Minibinder mutations against a Paraburkholderia MarR-type protein

The target was an HTH MarR-type domain-containing protein from Paraburkholderia, possibly one domain of a longer chain: MPDCELAHRQGTNTYRSEESVAYRMNQVRILLCDAVDAKLSAYGLSALQWGVLKALFDGRARTPSELYRILLSDSGAMTRQLDFLERRGFLRRVRNELDRRSVYLVLTDSGRTTICETVPLIVETNDRQLRGFTQDEVETLKLCMDRMIANLG

The starting design was a minibinder of 76 residues: SEEEENARAELLIRQLLEVAEEYADTPERKEIVRELRKEFEEAAAIEDPEEKRKRLESVKNKLVAFVYKVYEENNQ

This is the structural model for those sequences.
């Protein structure tokens, strides 16, 4: 039974998915990812892959486990991204001498250069999605999003 | 190959030029971007791959520096 009665319910308080915050957030996410991917085309990098390199560049992560938490990605998907980035020469895995089953992730010179060259493209994309917003609107938006993150955390 | 590297550099520079043009909101900034676009067009027309690479690298570095400078000025 592919349909459920609740999904088709109609009335004065009808739920319309396109009117929800969740629907709007997903549309923004898709459009933002598409815009970022387009900006990264010279490097053949996705937004997630860029996020991996940026997190390493900023020192917010040193291990795959830390990346899973920061980027909210599953371990299988992250492993595939790390394999790709290592093959492309953006990062290297080095053995953790204190725990032989884990590794540290180190940006190569190419990885660092790539981040330096692409940050302007990503910042412009972020600025573009906020065109016309006041500073107060941006701060309110960030606070509301932080509250949603806390509610779901 | 060097031809593949030059093609990637050209794509990146075109994208940096689009960013630079978006942020060029004063006559001075617009003039700087116009000159960088001209330098890019001249570099892209070079047939010798090694000379082309050097000229593309120069334009790229200038564009990156310009955009970072604008960010710094706009965030003071």
């Amino acid at each position: 039974m592919p349909d459920c009665e609740l999904a088709h319910r109609q009335g004065t308080n009808t739920y319309r998915s396109e009117e929800s915050v969740a629907y709007r957030m997903n549309q923004v996410r898709i459009l933002l990812c598409d815009a970022v991917d387009a900006k990264l085309s010279a490097y053949g990098l996705s937004a997630l892959q860029w996020g991996v390199l940026k997190a390493l560049f900023d020192g917010r992560a040193r291990t795959p486990s830390e990346l899973y938490r920061i980027l909210l990605s599953d371990s299988g998907a992250m492993t595939r991204q790390l394999d790709f980035l290592e093959r492309r020469g953006f990062l290297r895995r080095v053995r953790n001498e204190l725990d032989r089953r884990s590794v540290y992730l180190v940006l190569t010179d190419s990885g660092r250069t790539t981040i330096c060259e692409t940050v302007p493209l990503i910042v412009e994309t972020n600025d573009r999605q906020l065109r016309g917003f006041t500073q107060d609107e941006v701060e309110t938006l960030k606070l509301c999003m932080d509250r949603m993150i806390a509610n779901l955390g | 190959s060097e031809e593949e590297e030059n093609a990637r550099a050209e794509l990146l520079i075109r994208q940096l030029l689009e960013v630079a043009e978006e942020y060029a909101d004063t006559p001075e900034r617009k003039e700087i971007v116009r000159e960088l676009r001209k330098e890019f067009e001249e570099a892209a027309a070079i047939e010798d791959p090694e000379e082309k690479r050097k000229r593309l690298e120069s334009v790229k570095n200038k564009l990156v520096a310009f955009v970072y400078k604008v960010y710094e000025e706009n965030n003071q």

The site lay mainly on two helical stretches of the target. One ran from A38 to Y43 and included the basic K39. The other ran from I115 to D127, with the nonpolar V119, P120, L121 and V123 set among the acidic E117, E124 and D127. The target's R131 followed in a loop. In the starting design, binder helix 1 reached across both stretches, while helix 3 lay against the second.

Every complex described here was modeled, and every binding outcome was a prediction drawn from those models. Each mutant was made from the working design, meaning the best design up to that point, and was compared with it. All mutations were in the binder.

Y23R gave a better predicted binder and became the working design. In helix 1, Y23 had rested against the target's E124 and donated a hydrogen bond to D127. The arginine formed a salt bridge with D127 instead, and the binder's Q15 picked up a contact with the target's L121. A long, positively charged side chain probably suited this acidic end of the site more than a neutral ring did.

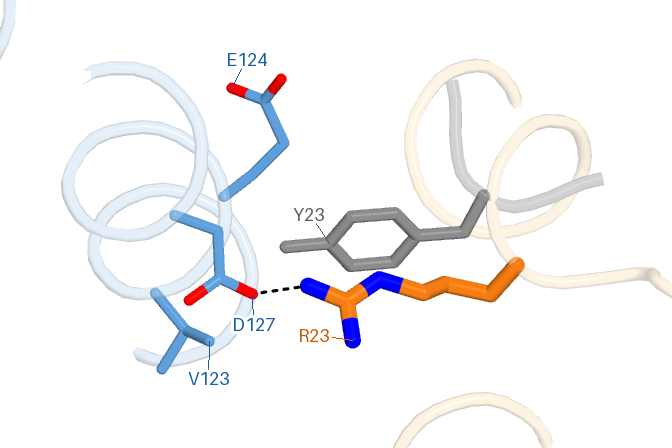
Y23R is shown with target residues V123, E124 and D127, with the old side chain in gray, the new one in orange and the target's residues in blue, as in the other close-ups. Dashes in these pictures mark polar contacts in a single prediction; the text follows the consensus of the predictions, so the two can differ.

I46V+Y68K ranked far worse and was dropped. The model could not place this mutant on the target with any confidence. I46 sat in a binder loop and had no consistent contact with the target. Y68, in helix 3, had lain across the target's C116, V119 and P120 and hydrogen-bonded to the backbone of C116. Swapping that broad ring for a flexible, charged lysine was the likelier cause, although this mutant alone could not separate the two mutations.

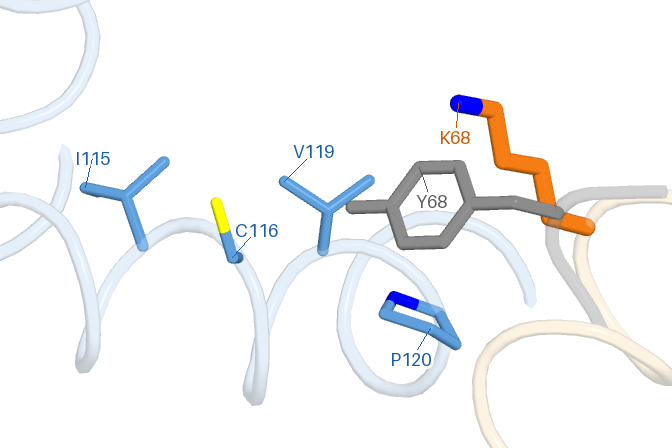
Y68K is shown with target residues I115, C116, V119 and P120.

The mutant R23E+Y71F was a poorer predicted binder, so the working design stayed as it was. At binder position 23, the salt bridge to the target's D127 gave way to two negative charges close together. In helix 3, F71 touched the target's P120 and V123 just as Y71 had. The contacts pointed toward the charge reversal, in keeping with the gain from arginine at that position, but neither mutation was tested alone.

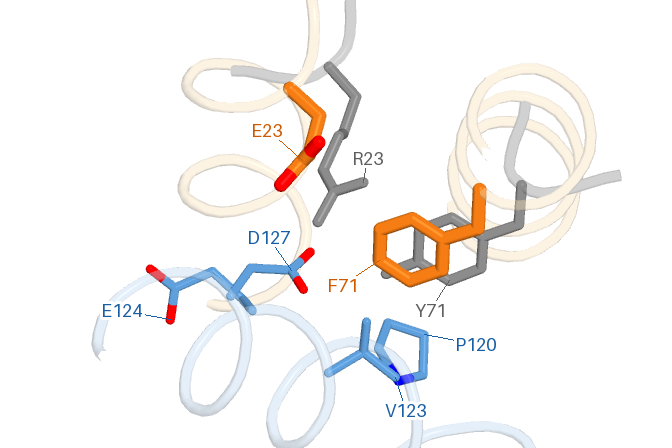
R23E and Y71F are shown with target residues P120, V123, E124 and D127.

With Y68F, the design ranked far worse, and the mutation was not kept. No reliable binding arrangement emerged, even though phenylalanine retained the ring that had covered the target's C116, V119 and P120. The only thing removed was the hydroxyl, the group able to hydrogen-bond to the C116 backbone. That bond may have held helix 3 in register on the target, which would also fit the earlier result with lysine at this position.

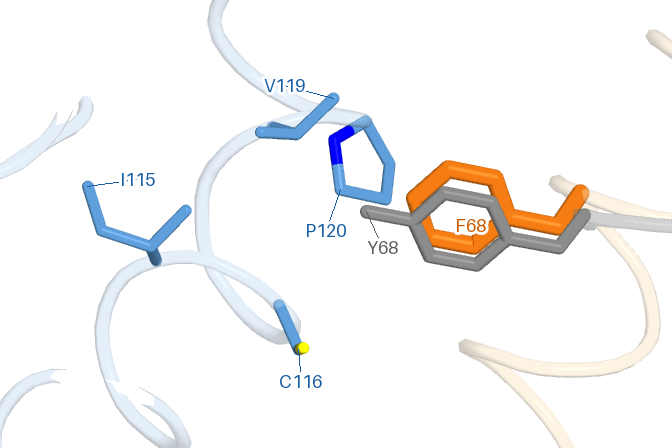
Y68F is shown with target residues I115, C116, V119 and P120.

P49L left the ranking essentially unchanged and was not carried forward. The position lay in binder helix 3, away from the site, and neither proline nor leucine made lasting contact with the target. The two residues constrain a backbone very differently, but that appeared to matter little here.

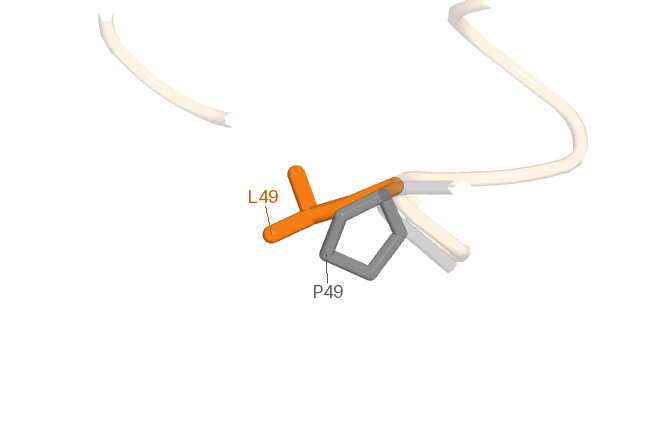
P49L is shown with no target residue close enough to be drawn.

L16A+E22H produced a much poorer predicted binder and was set aside. Its position on the target was uncertain. Both residues belonged to binder helix 1, where L16 had nestled against the target's P120 and L121, and E22 had formed a salt bridge with R131 while sitting near the like-charged E124. Alanine would leave much of the leucine's nonpolar space empty, and histidine could not pair with an arginine as glutamate did. Either loss could have contributed.

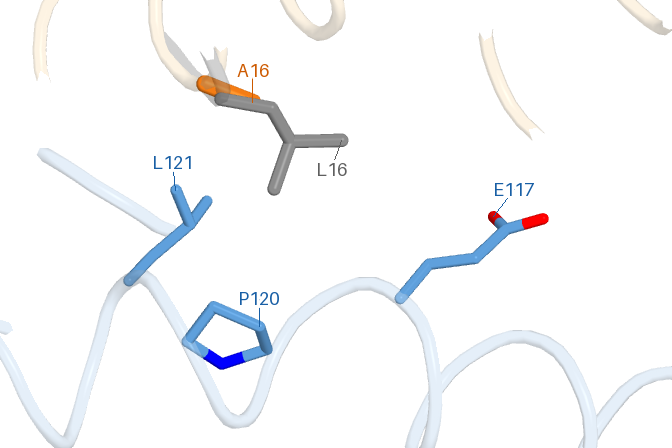
L16A is shown with target residues E117, P120 and L121, with the mutant laid onto the working design's pose.

L11F+K60R ranked far below the working design and was discarded. The model found no dependable placement for it. The binder's L11, in helix 1, had leaned on the target's A42, and K60, in helix 3, had lain along E117 and formed a salt bridge with it. Each mutation kept the general character of the side chain while changing its size and shape. A rigid ring may have crowded A42, or the arginine may have fitted E117 badly, but the result did not show which mutation mattered.

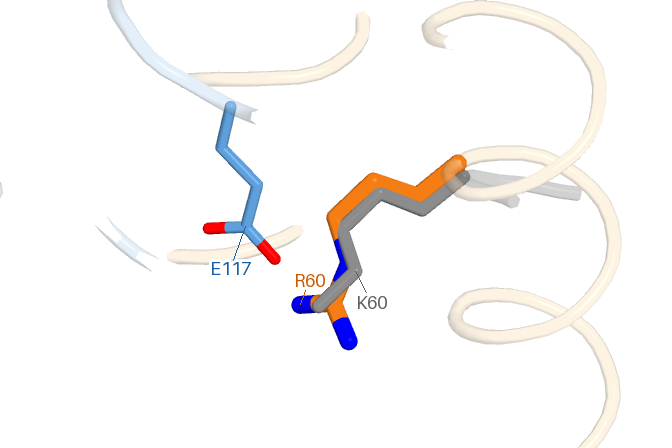
K60R is shown with target residue E117.

I46V on its own ranked about level with the working design, which was retained. Neither isoleucine nor valine in this binder loop engaged the target in any steady way. The mutant did help interpret I46V+Y68K: since the loop mutation was tolerated alone, the large drop in that pair most likely came from Y68K.

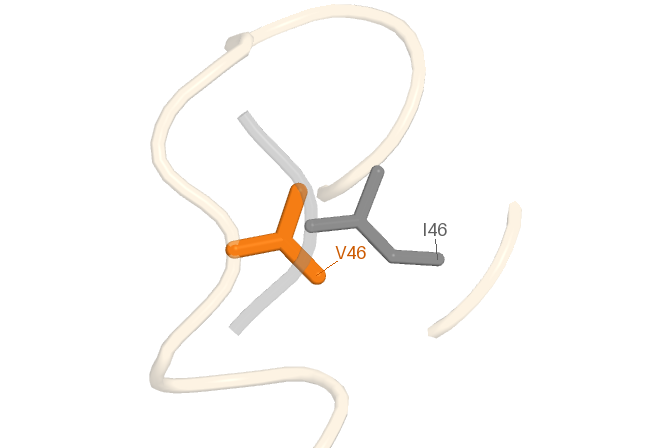
I46V is shown with no target residue close enough to be drawn.

L16K made the design a far poorer predicted binder and was not adopted. The mutant had no well-defined place on the target. Leucine had covered the target's P120 and L121, and a lysine there would bring a charge onto nonpolar surface, where it would be hard to keep hydrated. The target's nearby E117 evidently offered no adequate compensation. Together with L16A+E22H, this suggested that binder position 16 needed a hydrophobic side chain of about leucine's size.

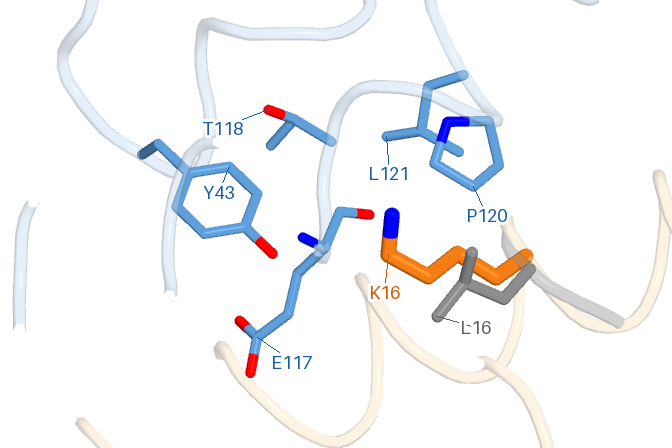
L16K is shown with target residues Y43, E117, T118, P120 and L121, with the mutant laid onto the working design's pose.

V67W ranked better and joined Y23R in the working design. The valine in binder helix 3 had reached only the target's P120. Tryptophan spread over V119, P120 and V123 and made a hydrogen bond to E124. Its indole offers both a wide nonpolar face and an NH donor, a likely match for a hydrophobic patch bordered by a carboxylate. The binder's Y71 lost its contacts with P120 and V123, so the tryptophan seemed to take over some of that surface.

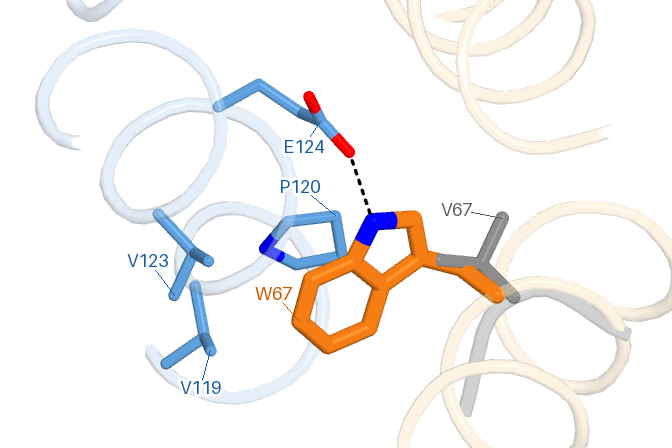
V67W is shown with target residues V119, P120, V123 and E124.

The V64Y mutant was a much poorer predicted binder and went no further. It could not be positioned reliably against the target. V64 sat one turn of helix 3 from W67 and had been in contact with the target's E117. There was probably too little room for a tyrosine, which may have pushed the helix away from the target. An aromatic ring that helped at one position thus did not transfer to the neighboring turn.

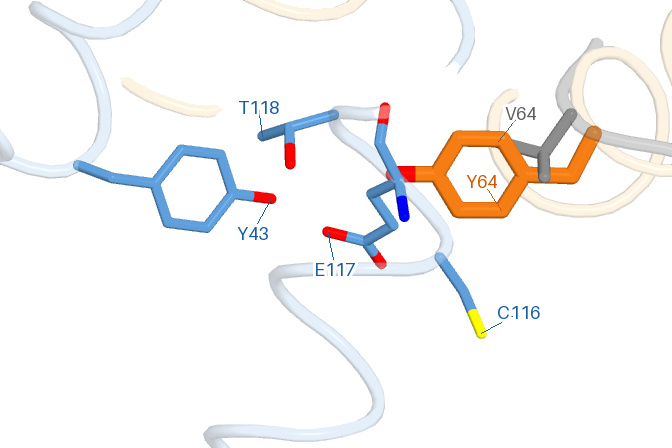
V64Y is shown with target residues Y43, C116, E117 and T118, with the mutant laid onto the working design's pose.

V19A yielded a better predicted binder and was carried forward. In binder helix 1, valine had touched the target's P120, L121 and E124, whereas alanine kept P120 and E124 and no longer reached L121. A lost contact did not by itself explain the gain. The smaller residue may have eased crowding near the newly added W67, and alanine also favors a helix more than the branched valine does.

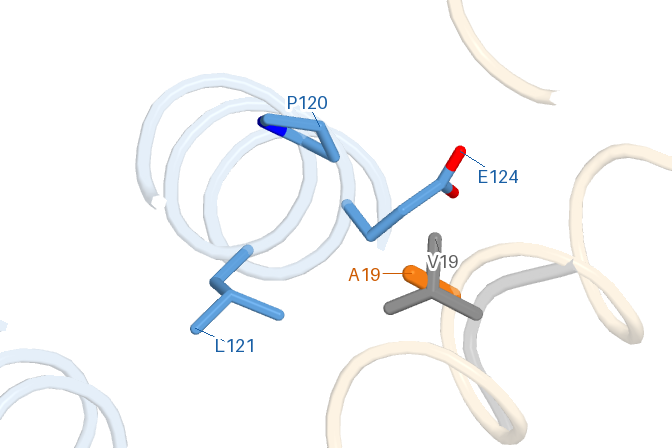
V19A is shown with target residues P120, L121 and E124.

E22K ranked worse, and the working design kept its glutamate. At this stage the binder's E22 only grazed the target's E124. The lysine lay against E124 without forming a salt bridge, and the binder's A19 lost its contact with the target's P120. Although E124 might seem to invite a positive charge, the target's R131 was also nearby. Repulsion from that arginine, or a small shift of helix 1, could have accounted for the decline.

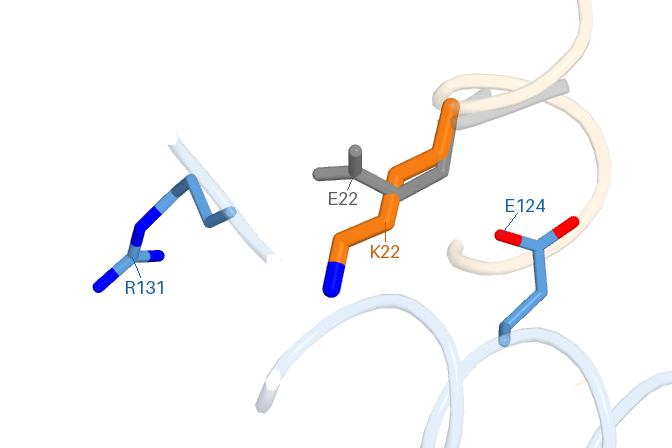
E22K is shown with target residues E124 and R131.

R29Q+V70A ranked better, and both mutations entered the working design. Binder position 29 lay in helix 2 and position 70 in helix 3, and neither made regular contact with the target before or after. The one change at the interface was that the binder's Y71 regained its contact with the target's V123. The effect was presumably indirect, perhaps through the way the binder's helices settled together, and it could not be credited to either mutation alone.

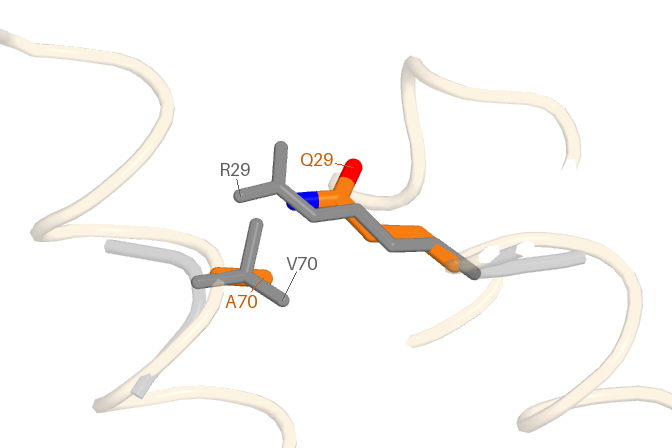
R29Q and V70A are shown with no target residue close enough to be drawn.

Q15H was neither a better nor a poorer predicted binder, and glutamine was retained. In binder helix 1, Q15 had hydrogen-bonded to the backbone of the target's A38 and K39 and rested on K39 and L121. Histidine kept that packing but lost the hydrogen bonds, and the binder's Y71 slipped off the target's V123. Filling the space between K39 and L121 therefore appeared to matter more than these particular bonds.

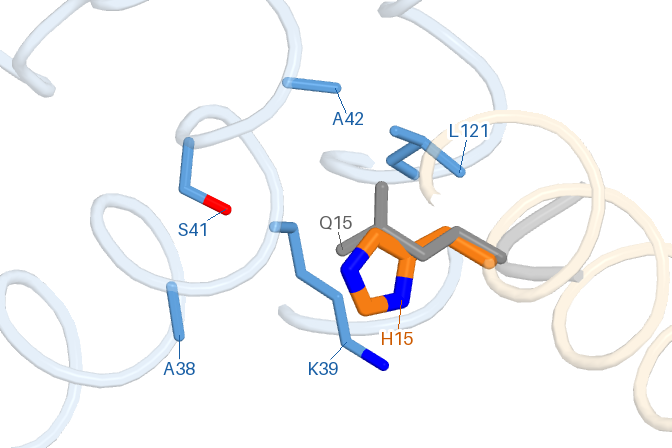
Q15H is shown with target residues A38, K39, S41, A42 and L121.

R53N made little difference to the ranking and was left out. Neither residue at this position in binder helix 3 held a contact with the target. In the mutant, the binder's E57 came near the target's E117, but this meeting of like charges carried no evident cost.

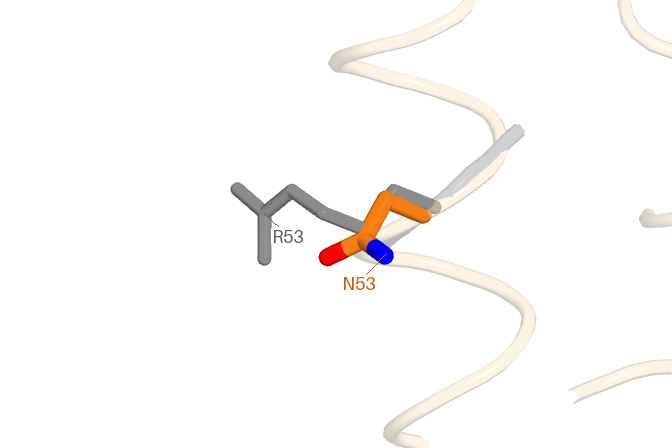
R53N is shown with no target residue close enough to be drawn.

E22S ranked about the same as the working design and did not replace it. By then the binder's E22 lay against the target's E124 and was again paired with R131. Serine gave up that salt bridge and hydrogen-bonded to E124 instead. The exchange seemed roughly even, suggesting that the bridge to R131 was replaceable and that a small neutral residue was tolerated where lysine had been unfavorable.

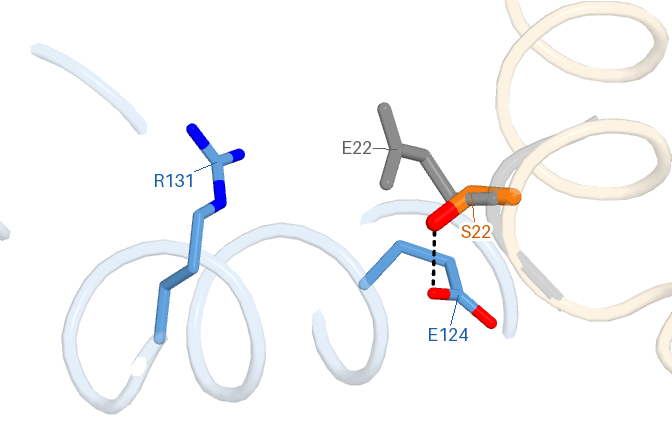
E22S is shown with target residues E124 and R131.

The best design overall carried V19A+Y23R+R29Q+V67W+V70A. It was a far better predicted binder than the starting design, and its interface was modeled with confidence. Its sequence was: SEEEENARAELLIRQLLEAAEERADTPEQKEIVRELRKEFEEAAAIEDPEEKRKRLESVKNKLVAFWYKAYEENNQ

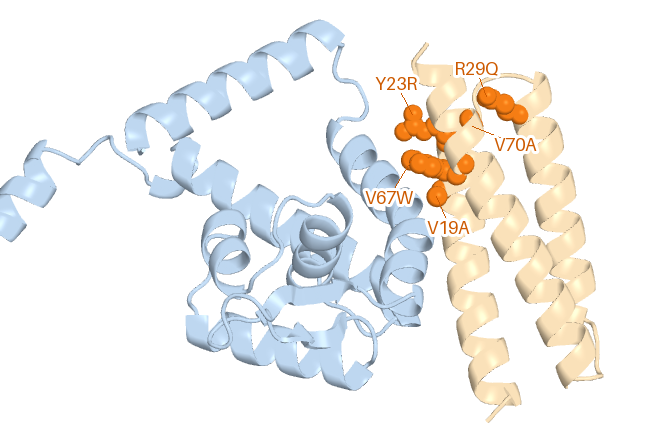
The whole final complex is shown with the target in pale blue, the binder in pale orange and the side chains that differ from the start as orange spheres.

Overall, the predictions favored a binder that covered the target's nonpolar patch of V119, P120, L121 and V123 with closely fitted side chains. They favored leucine at binder position 16 against P120 and L121, tryptophan at 67 with a hydrogen bond to E124, and tyrosine at 68 with a hydrogen bond to the C116 backbone. Small residues were preferred beside these, with alanine at 19 and valine at 64. At the acidic end of the site, they favored arginine at 23, which in the best design bridged to both E124 and D127.

Around the rim, the best design kept L11 on the target's A42, L12 on Y43 and Y71 on V123, and paired E18 with K39 and K60 with E117, although none of these binder residues was tested alone. Binder position 15 accepted glutamine or histidine, and position 22 glutamate or serine. The predictions argued against lysine at 16 or 22, a large ring at 64, and any loss of the tyrosine hydroxyl at 68. With less certainty, because they came from paired mutations, they also argued against an acid at 23, alanine at 16, and bulkier residues at 11 and 60 together.